The starting design was an 85-residue helical minibinder that lay with its second and third helices against a bacterial protein, the RQC P-site tRNA stabilizing factor. All structures and outcomes described here were computed, not measured in an experiment.

Target sequence: MRLDKFLKTSRVIKRRTLAKEVCDRGQVEVNGRIAKAGTVVKPGDVLLVRFGSKTLKVEILSVRENVPAKLAAEMYRLIEETT

Starting design: GAEIERRKAEMKAEMERAHAEVQAIKARGGHSPKVLNIIKGAELAHRIFMGNINDPNVNLEQDAALLKIGLNVQKDLYKQLIAEQ

Predicted structure:
Amino acid sequence: MRLDKFLKTSRVIKRRTLAKEVCDRGQVEVNGRIAKAGTVVKPGDVLLVRFGSKTLKVEILSVRENVPAKLAAEMYRLIEETT
Amino acid sequence: GAEIERRKAEMKAEMERAHAEVQAIKARGGHSPKVLNIIKGAELAHRIFMGNINDPNVNLEQDAALLKIGLNVQKDLYKQLIAEQ
């Protein structure tokens, strides 16, 4: 699944145009590498969204198509950062 | 129902208050690169939060954890921004 589509479908960044912009600005990493909006992601991949000094980190659990909105939060697991 | 809309409005108001404070500090000018990076992060957090909560398909029962994390990210960035003043 494309990274920007995953961000939209999982509801992490529901606006796909904003998800694409965030990726194109280098604000998203996949497995520790800066990724483009078209980067293919899979279960087990770790995403990091950077907000200046703060980050949001998630592990991808599912990339299924046609996930209902009420199940979107099951597509990922939130990862807590201690440092 | 009405309870869900009240909770949604409260989260939006809290985010908008934090965003307004960030914009007031931004308007003062003369910011270091470090401070500008914090401002950019807070502005991004606001854009993502507003795009998510204003989506007609928002399900607050399912989305609440992620929306609260976005609020906490914004509040942490605002707190850092204040500490730099």

From the binder's second helix, Leu44, Ala45 and Ile48 gathered around target Phe51, while Arg47 formed a salt bridge with target Glu21 and Asn52 hydrogen-bonded to the backbone of target Arg11, Val12 and Lys14. The loop that followed passed target Lys14. In the third helix, Leu66 and Ile69 rested on target Val12 and Leu78, respectively, and Val73 and Asp76 met target Lys54. Each mutant was made from, and compared with, the best binder so far, called the working design.

Our model estimated that changing Asp55 to Leu, in the binder's loop, boosted binding. The aspartate had formed a salt bridge with target Lys14, whereas leucine lay against both Lys14 and its neighbor Arg15. Lysine and arginine have hydrocarbon stems beneath their charged tips, and covering these may have been worth more than the ion pair. Leu55 entered the working design.

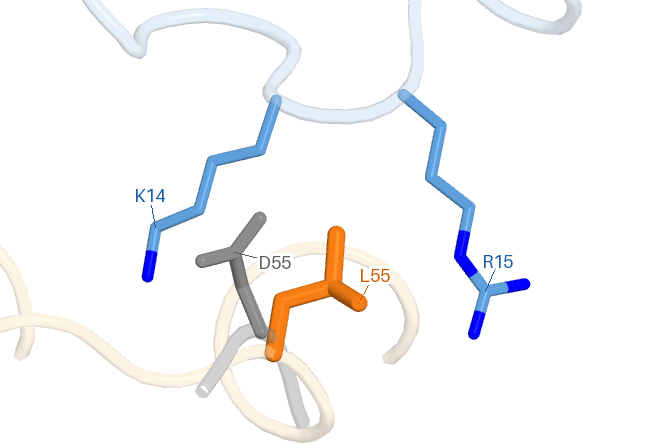
Asp55 to Leu, with the old side chain in gray, the new one in orange, and target Lys14 and Arg15 in blue. Each close-up shows one of several predicted models, with close polar atoms joined by dashes; the description keeps to bonds found in a majority of the models.

With Ile69 changed to Met in the third helix, predicted binding suffered. Both side chains touched target Leu56 and Leu78, so the contacts did not explain the loss, although the more flexible methionine may have cost more to hold still. Ile69 stayed.

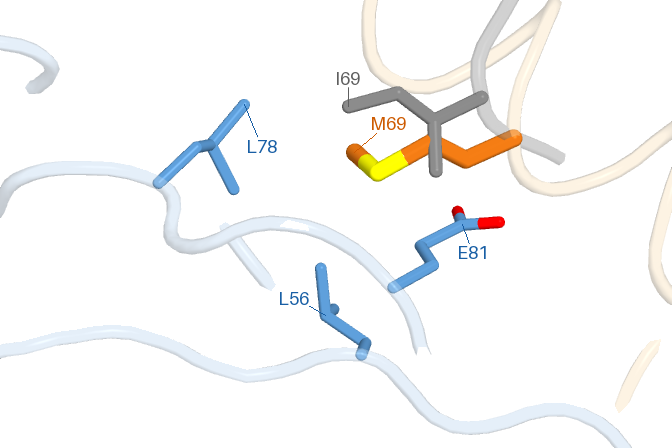
Ile69 to Met beside target Leu56, Leu78 and Glu81.

Gln62 to Leu, when placed in the working design's third helix, shifted computed binding very favorably. Glutamine had touched target Ala73 and hydrogen-bonded to target Tyr76 and the Ser10 backbone. Leucine instead settled against target Val12 and Leu56, and the binder moved, bringing its Asn59 to target Tyr76 and its Ile69 to target Phe51. Burying a nonpolar side chain on this nonpolar patch probably drove the gain, and Leu62 was kept.

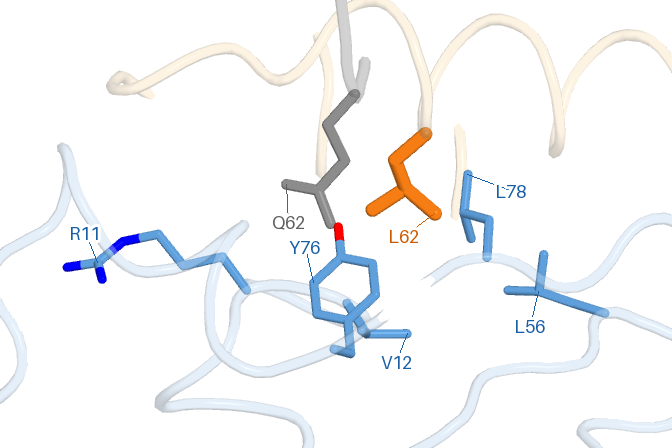
Gln62 to Leu near target Val12, Leu56 and Tyr76, with the old binder laid onto the new pose.

The model estimated that Ala42 to Ile, in the second helix, diminished binding. Neither residue made lasting contact with the target. Binder Asp76 lost its packing against target Ser53, hinting at an indirect disturbance, but the cause remained unclear. Alanine was retained.

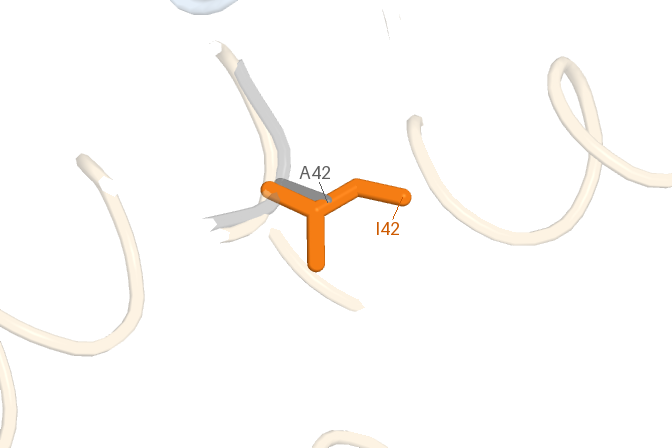
Ala42 to Ile, with no target residue near enough to be drawn.

As for Leu62 to Met, predicted binding was essentially unaffected. Methionine covered the same target Val12 and Leu56 and also reached target Tyr76, which lost its hydrogen bond to binder Asn59. The patch appeared to accept another nonpolar side chain of similar size, and Leu62 remained.

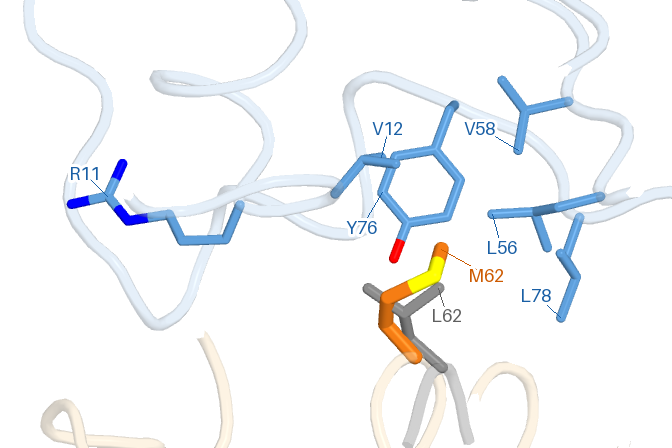
Leu62 to Met among target Val12, Leu56, Val58 and Tyr76.

Introducing Val73 to Trp into the third helix shifted modelled binding sharply for the worse. Valine had leaned on target Lys54. Tryptophan added contacts with target Phe51 and Gly52, including a hydrogen bond to the Phe51 backbone, but binder Asp76 lost its hold on target Ser53. The large ring seemed to gain its contacts at the expense of a more valuable one nearby, and it was not kept.

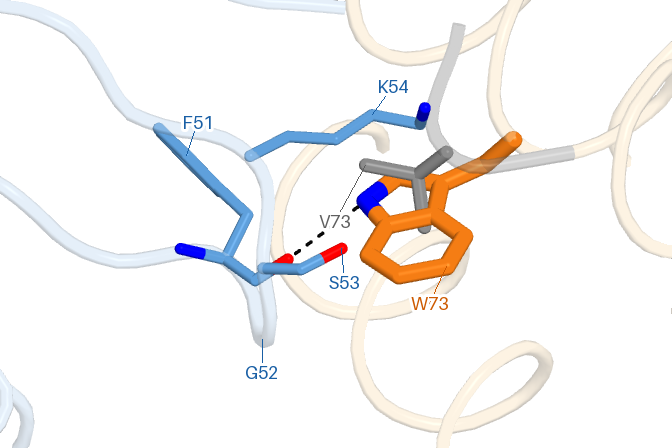
Val73 to Trp beside target Phe51, Gly52, Ser53 and Lys54.

By the model's estimate, Leu62 to Ile did not appreciably change binding. Isoleucine held on to target Val12 and exchanged target Leu56 for Tyr76. Nonpolar bulk apparently mattered more here than the position of the branch. The working design kept leucine.

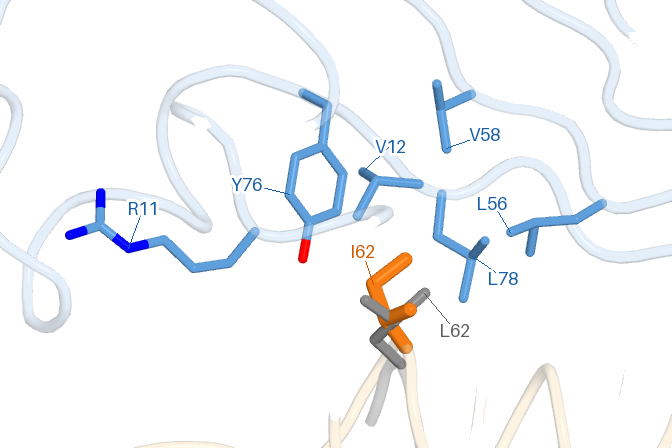
Leu62 to Ile near target Val12, Leu56 and Tyr76.

In the case of Gly41 to Val, in the second helix, predicted binding suffered badly. Glycine had only grazed target Phe51 and Gly52. Valine pressed on that phenylalanine, while binder Leu44 lost contact with it and binder Val73 left target Lys54. The absence of a side chain had probably allowed the helix to approach closely, and Gly41 stayed.

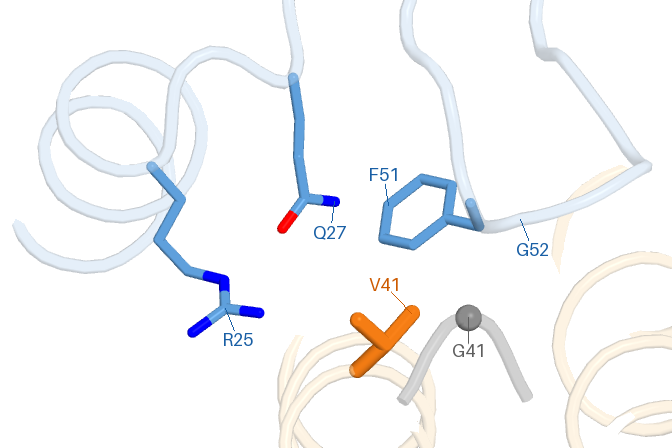
Gly41 to Val with target Arg25, Gln27, Phe51 and Gly52.

Leu44 to Trp, placed one turn along the same helix, shifted computed binding very unfavorably. Leucine had bridged target Val22 and Phe51. Tryptophan left both for the polar target residues Glu21, Arg25 and Gln27, hydrogen-bonding to the glutamate. The ring was likely too large to sit as leucine had, and the mutant was set aside.

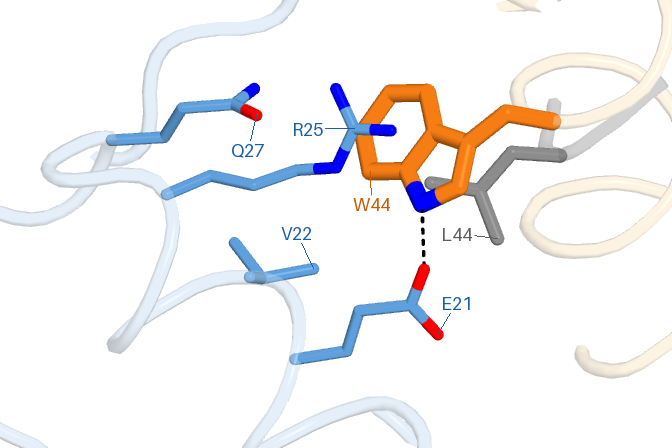
Leu44 to Trp near target Glu21, Val22, Arg25 and Gln27, with the old binder laid onto the new pose.

Our model estimated that Asn57 to Glu, in the loop, made little difference to binding. Both residues touched target Ala69 and made a backbone hydrogen bond to target Lys14, and glutamate added a salt bridge to that lysine. Surface ion pairs often barely repay the cost of shedding water, which may have been the case here. Asn57 remained.

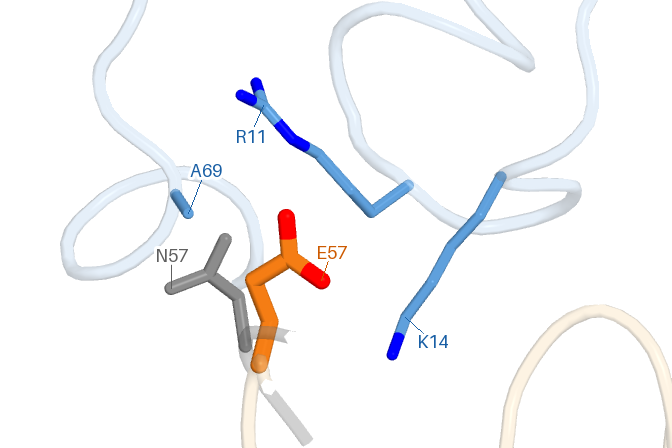
Asn57 to Glu beside target Arg11, Lys14 and Ala69.

With Asp76 changed to Asn in the third helix, predicted binding fell steeply. Aspartate had both a hydrogen bond to target Ser53 and a salt bridge to target Lys54, whereas asparagine scarcely reached either. Because the two side chains are nearly the same size, the result pointed to the negative charge as what secured this site. Asp76 was retained.

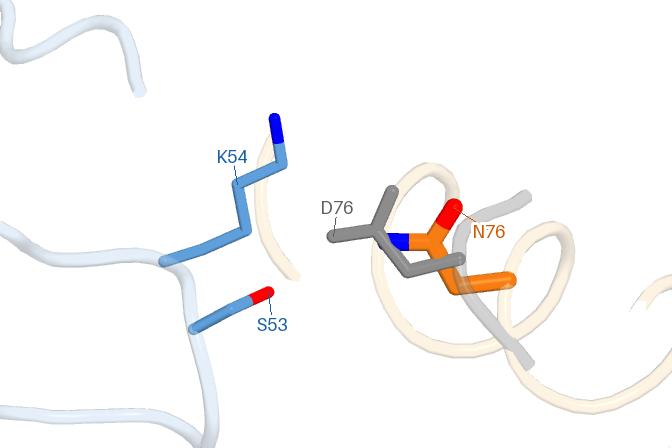
Asp76 to Asn next to target Ser53 and Lys54.

Ile38 to Leu and Asp63 to Met, when placed together in the working design, shifted modelled binding favorably. In the second helix, Leu38 reached target Ser53, where isoleucine had made no stable contact. In the third, Asp63 had already lost its original salt bridge to target Arg11, and methionine found no regular partner either. Binder Leu66 also gained contact with target Phe51. Neither substitution was tested alone, so the credit could not be divided, and both were carried forward.

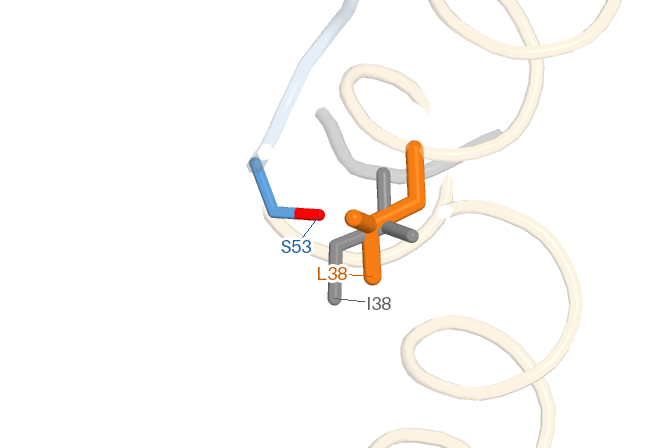
Ile38 to Leu beside target Ser53.

The model estimated that Leu62 to Ala greatly diminished binding. Alanine gave up leucine's contacts with target Val12 and Leu56 and merely brushed target Tyr76 and Leu78. Taken with the glutamine, methionine and isoleucine variants, this suggested that the side chain had to be both nonpolar and large enough to fill the site. Leu62 stayed.

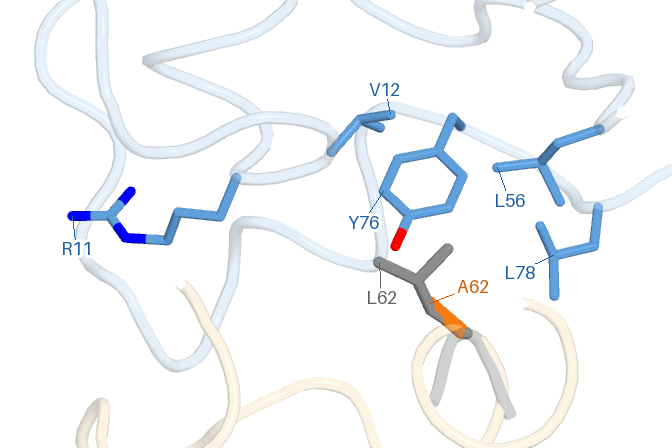
Leu62 to Ala among target Val12, Leu56, Tyr76 and Leu78.

When Asn72 to Trp was combined with Asp76 to Tyr in the third helix, predicted binding suffered severely. Asn72 had rested on target Lys54, and Asp76 had engaged target Ser53 and Lys54. The mutant could not be placed reliably on the target, so its contacts were unknown. Losing the charge at position 76 was a plausible contributor, given the asparagine result, but the added bulk could also have mattered. Neither substitution was kept.

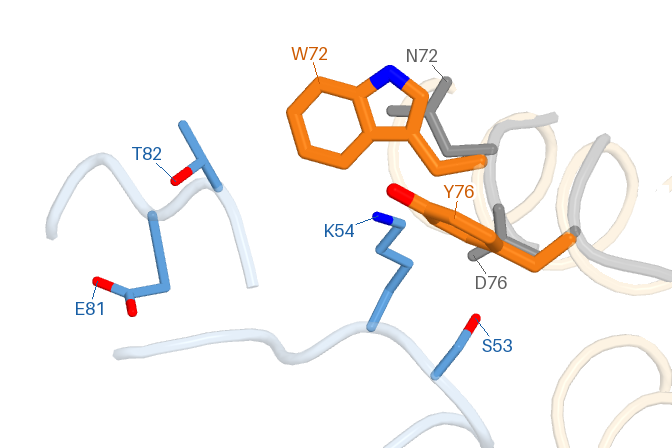
Asn72 to Trp and Asp76 to Tyr, laid onto the earlier design's pose, near target Ser53, Lys54, Glu81 and Thr82.

Placing Leu55 to Phe and Ile69 to Met together in the working design shifted computed binding unfavorably. Phe55 extended beyond target Lys14 to Arg11 and Ala69, and Met69 added target Lys54 and Thr55 to isoleucine's partners, Phe51 and Leu56. Binder Leu62, however, lost target Leu56. Met69 alone had already fared worse in an earlier design, so the phenylalanine could not be judged from this pair. Both were set aside.

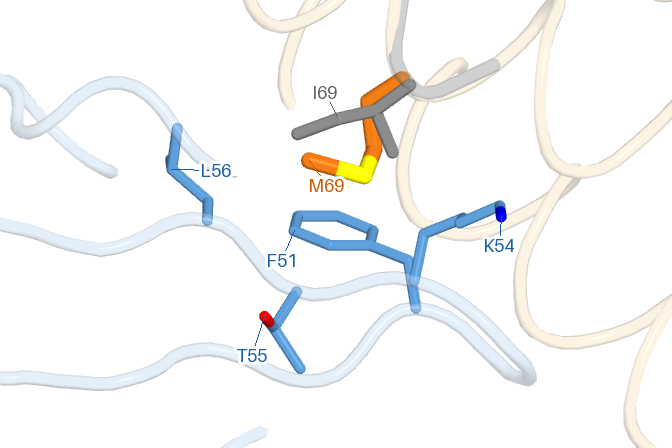
Ile69 to Met with target Phe51, Lys54, Thr55 and Leu56.

By the model's estimate, Leu38 to Ser together with Leu44 to Trp diminished binding. Serine gave up the contact with target Ser53. This time tryptophan kept target Val22 and Phe51 while spreading over target Leu18, Glu21, Arg25 and Gln27, hydrogen-bonding to the glutamine. The loss agreed with the earlier Trp44 result, though either substitution could have contributed. Both leucines remained.

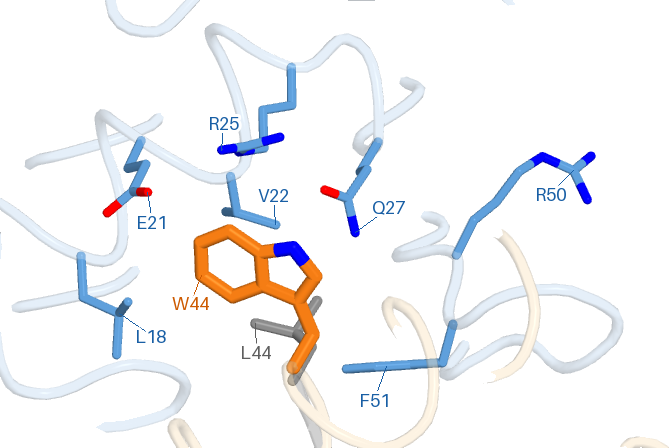
Leu44 to Trp among target Leu18, Glu21, Val22, Arg25, Gln27 and Phe51.

As for Asn72 to Asp, predicted binding was about the same. Both side chains lay against target Lys54, and the new carboxylate formed no salt bridge with it. That lysine was already paired with binder Asp76, which perhaps left little for a second acid to gain. Asn72 was retained.

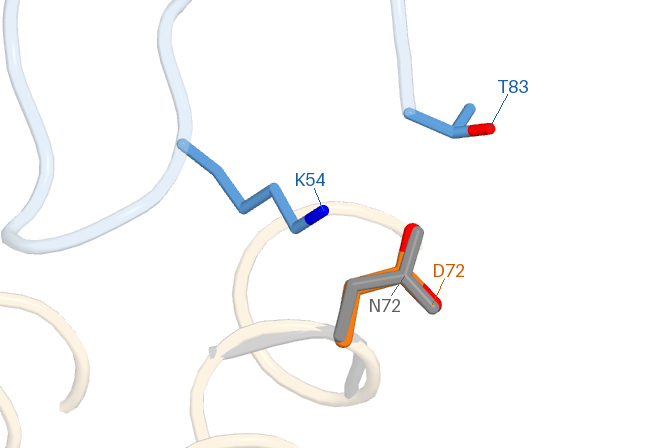
Asn72 to Asp beside target Lys54 and Thr83.

The best design of the series therefore carried Ile38 to Leu, Asp55 to Leu, Gln62 to Leu and Asp63 to Met. It was predicted to bind far better than the starting design, and its interface was modelled with confidence.

Final design: GAEIERRKAEMKAEMERAHAEVQAIKARGGHSPKVLNLIKGAELAHRIFMGNINLPNVNLELMAALLKIGLNVQKDLYKQLIAEQ

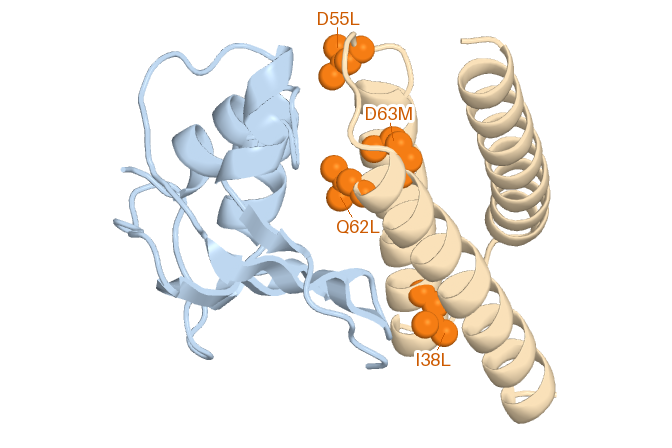
The final complex, with the target in pale blue, the binder in pale orange, and the side chains that differ from the start as orange spheres.

Against this target, the predictions favored medium-sized nonpolar side chains supported by a well-placed charge. Binder position 62 needed leucine, isoleucine or methionine on the patch around target Val12 and Leu56. Target Phe51 was surrounded by binder Leu44, Ala45, Ile48, Leu66, Ile69 and Val73, with Gly41 apparently leaving room for a close approach. Binder position 76 called for aspartate, which engaged both target Ser53 and Lys54. Leucine was preferred to aspartate at binder position 55, against target Lys14, and binder Leu38 and Met63 were favored as a pair. Binder Arg47 and Asn52 supplied further polar contacts but were never varied.

The predictions disfavored added bulk at binder positions 41, 42, 44 and 73, methionine at 69, a small or polar residue at 62, and loss of the charge at 76. Extra acids at 57 and 72 brought no clear benefit, despite the target lysines nearby. In these models, a side chain that fitted its site and preserved its neighbors' contacts generally did better than one that simply touched more of the target.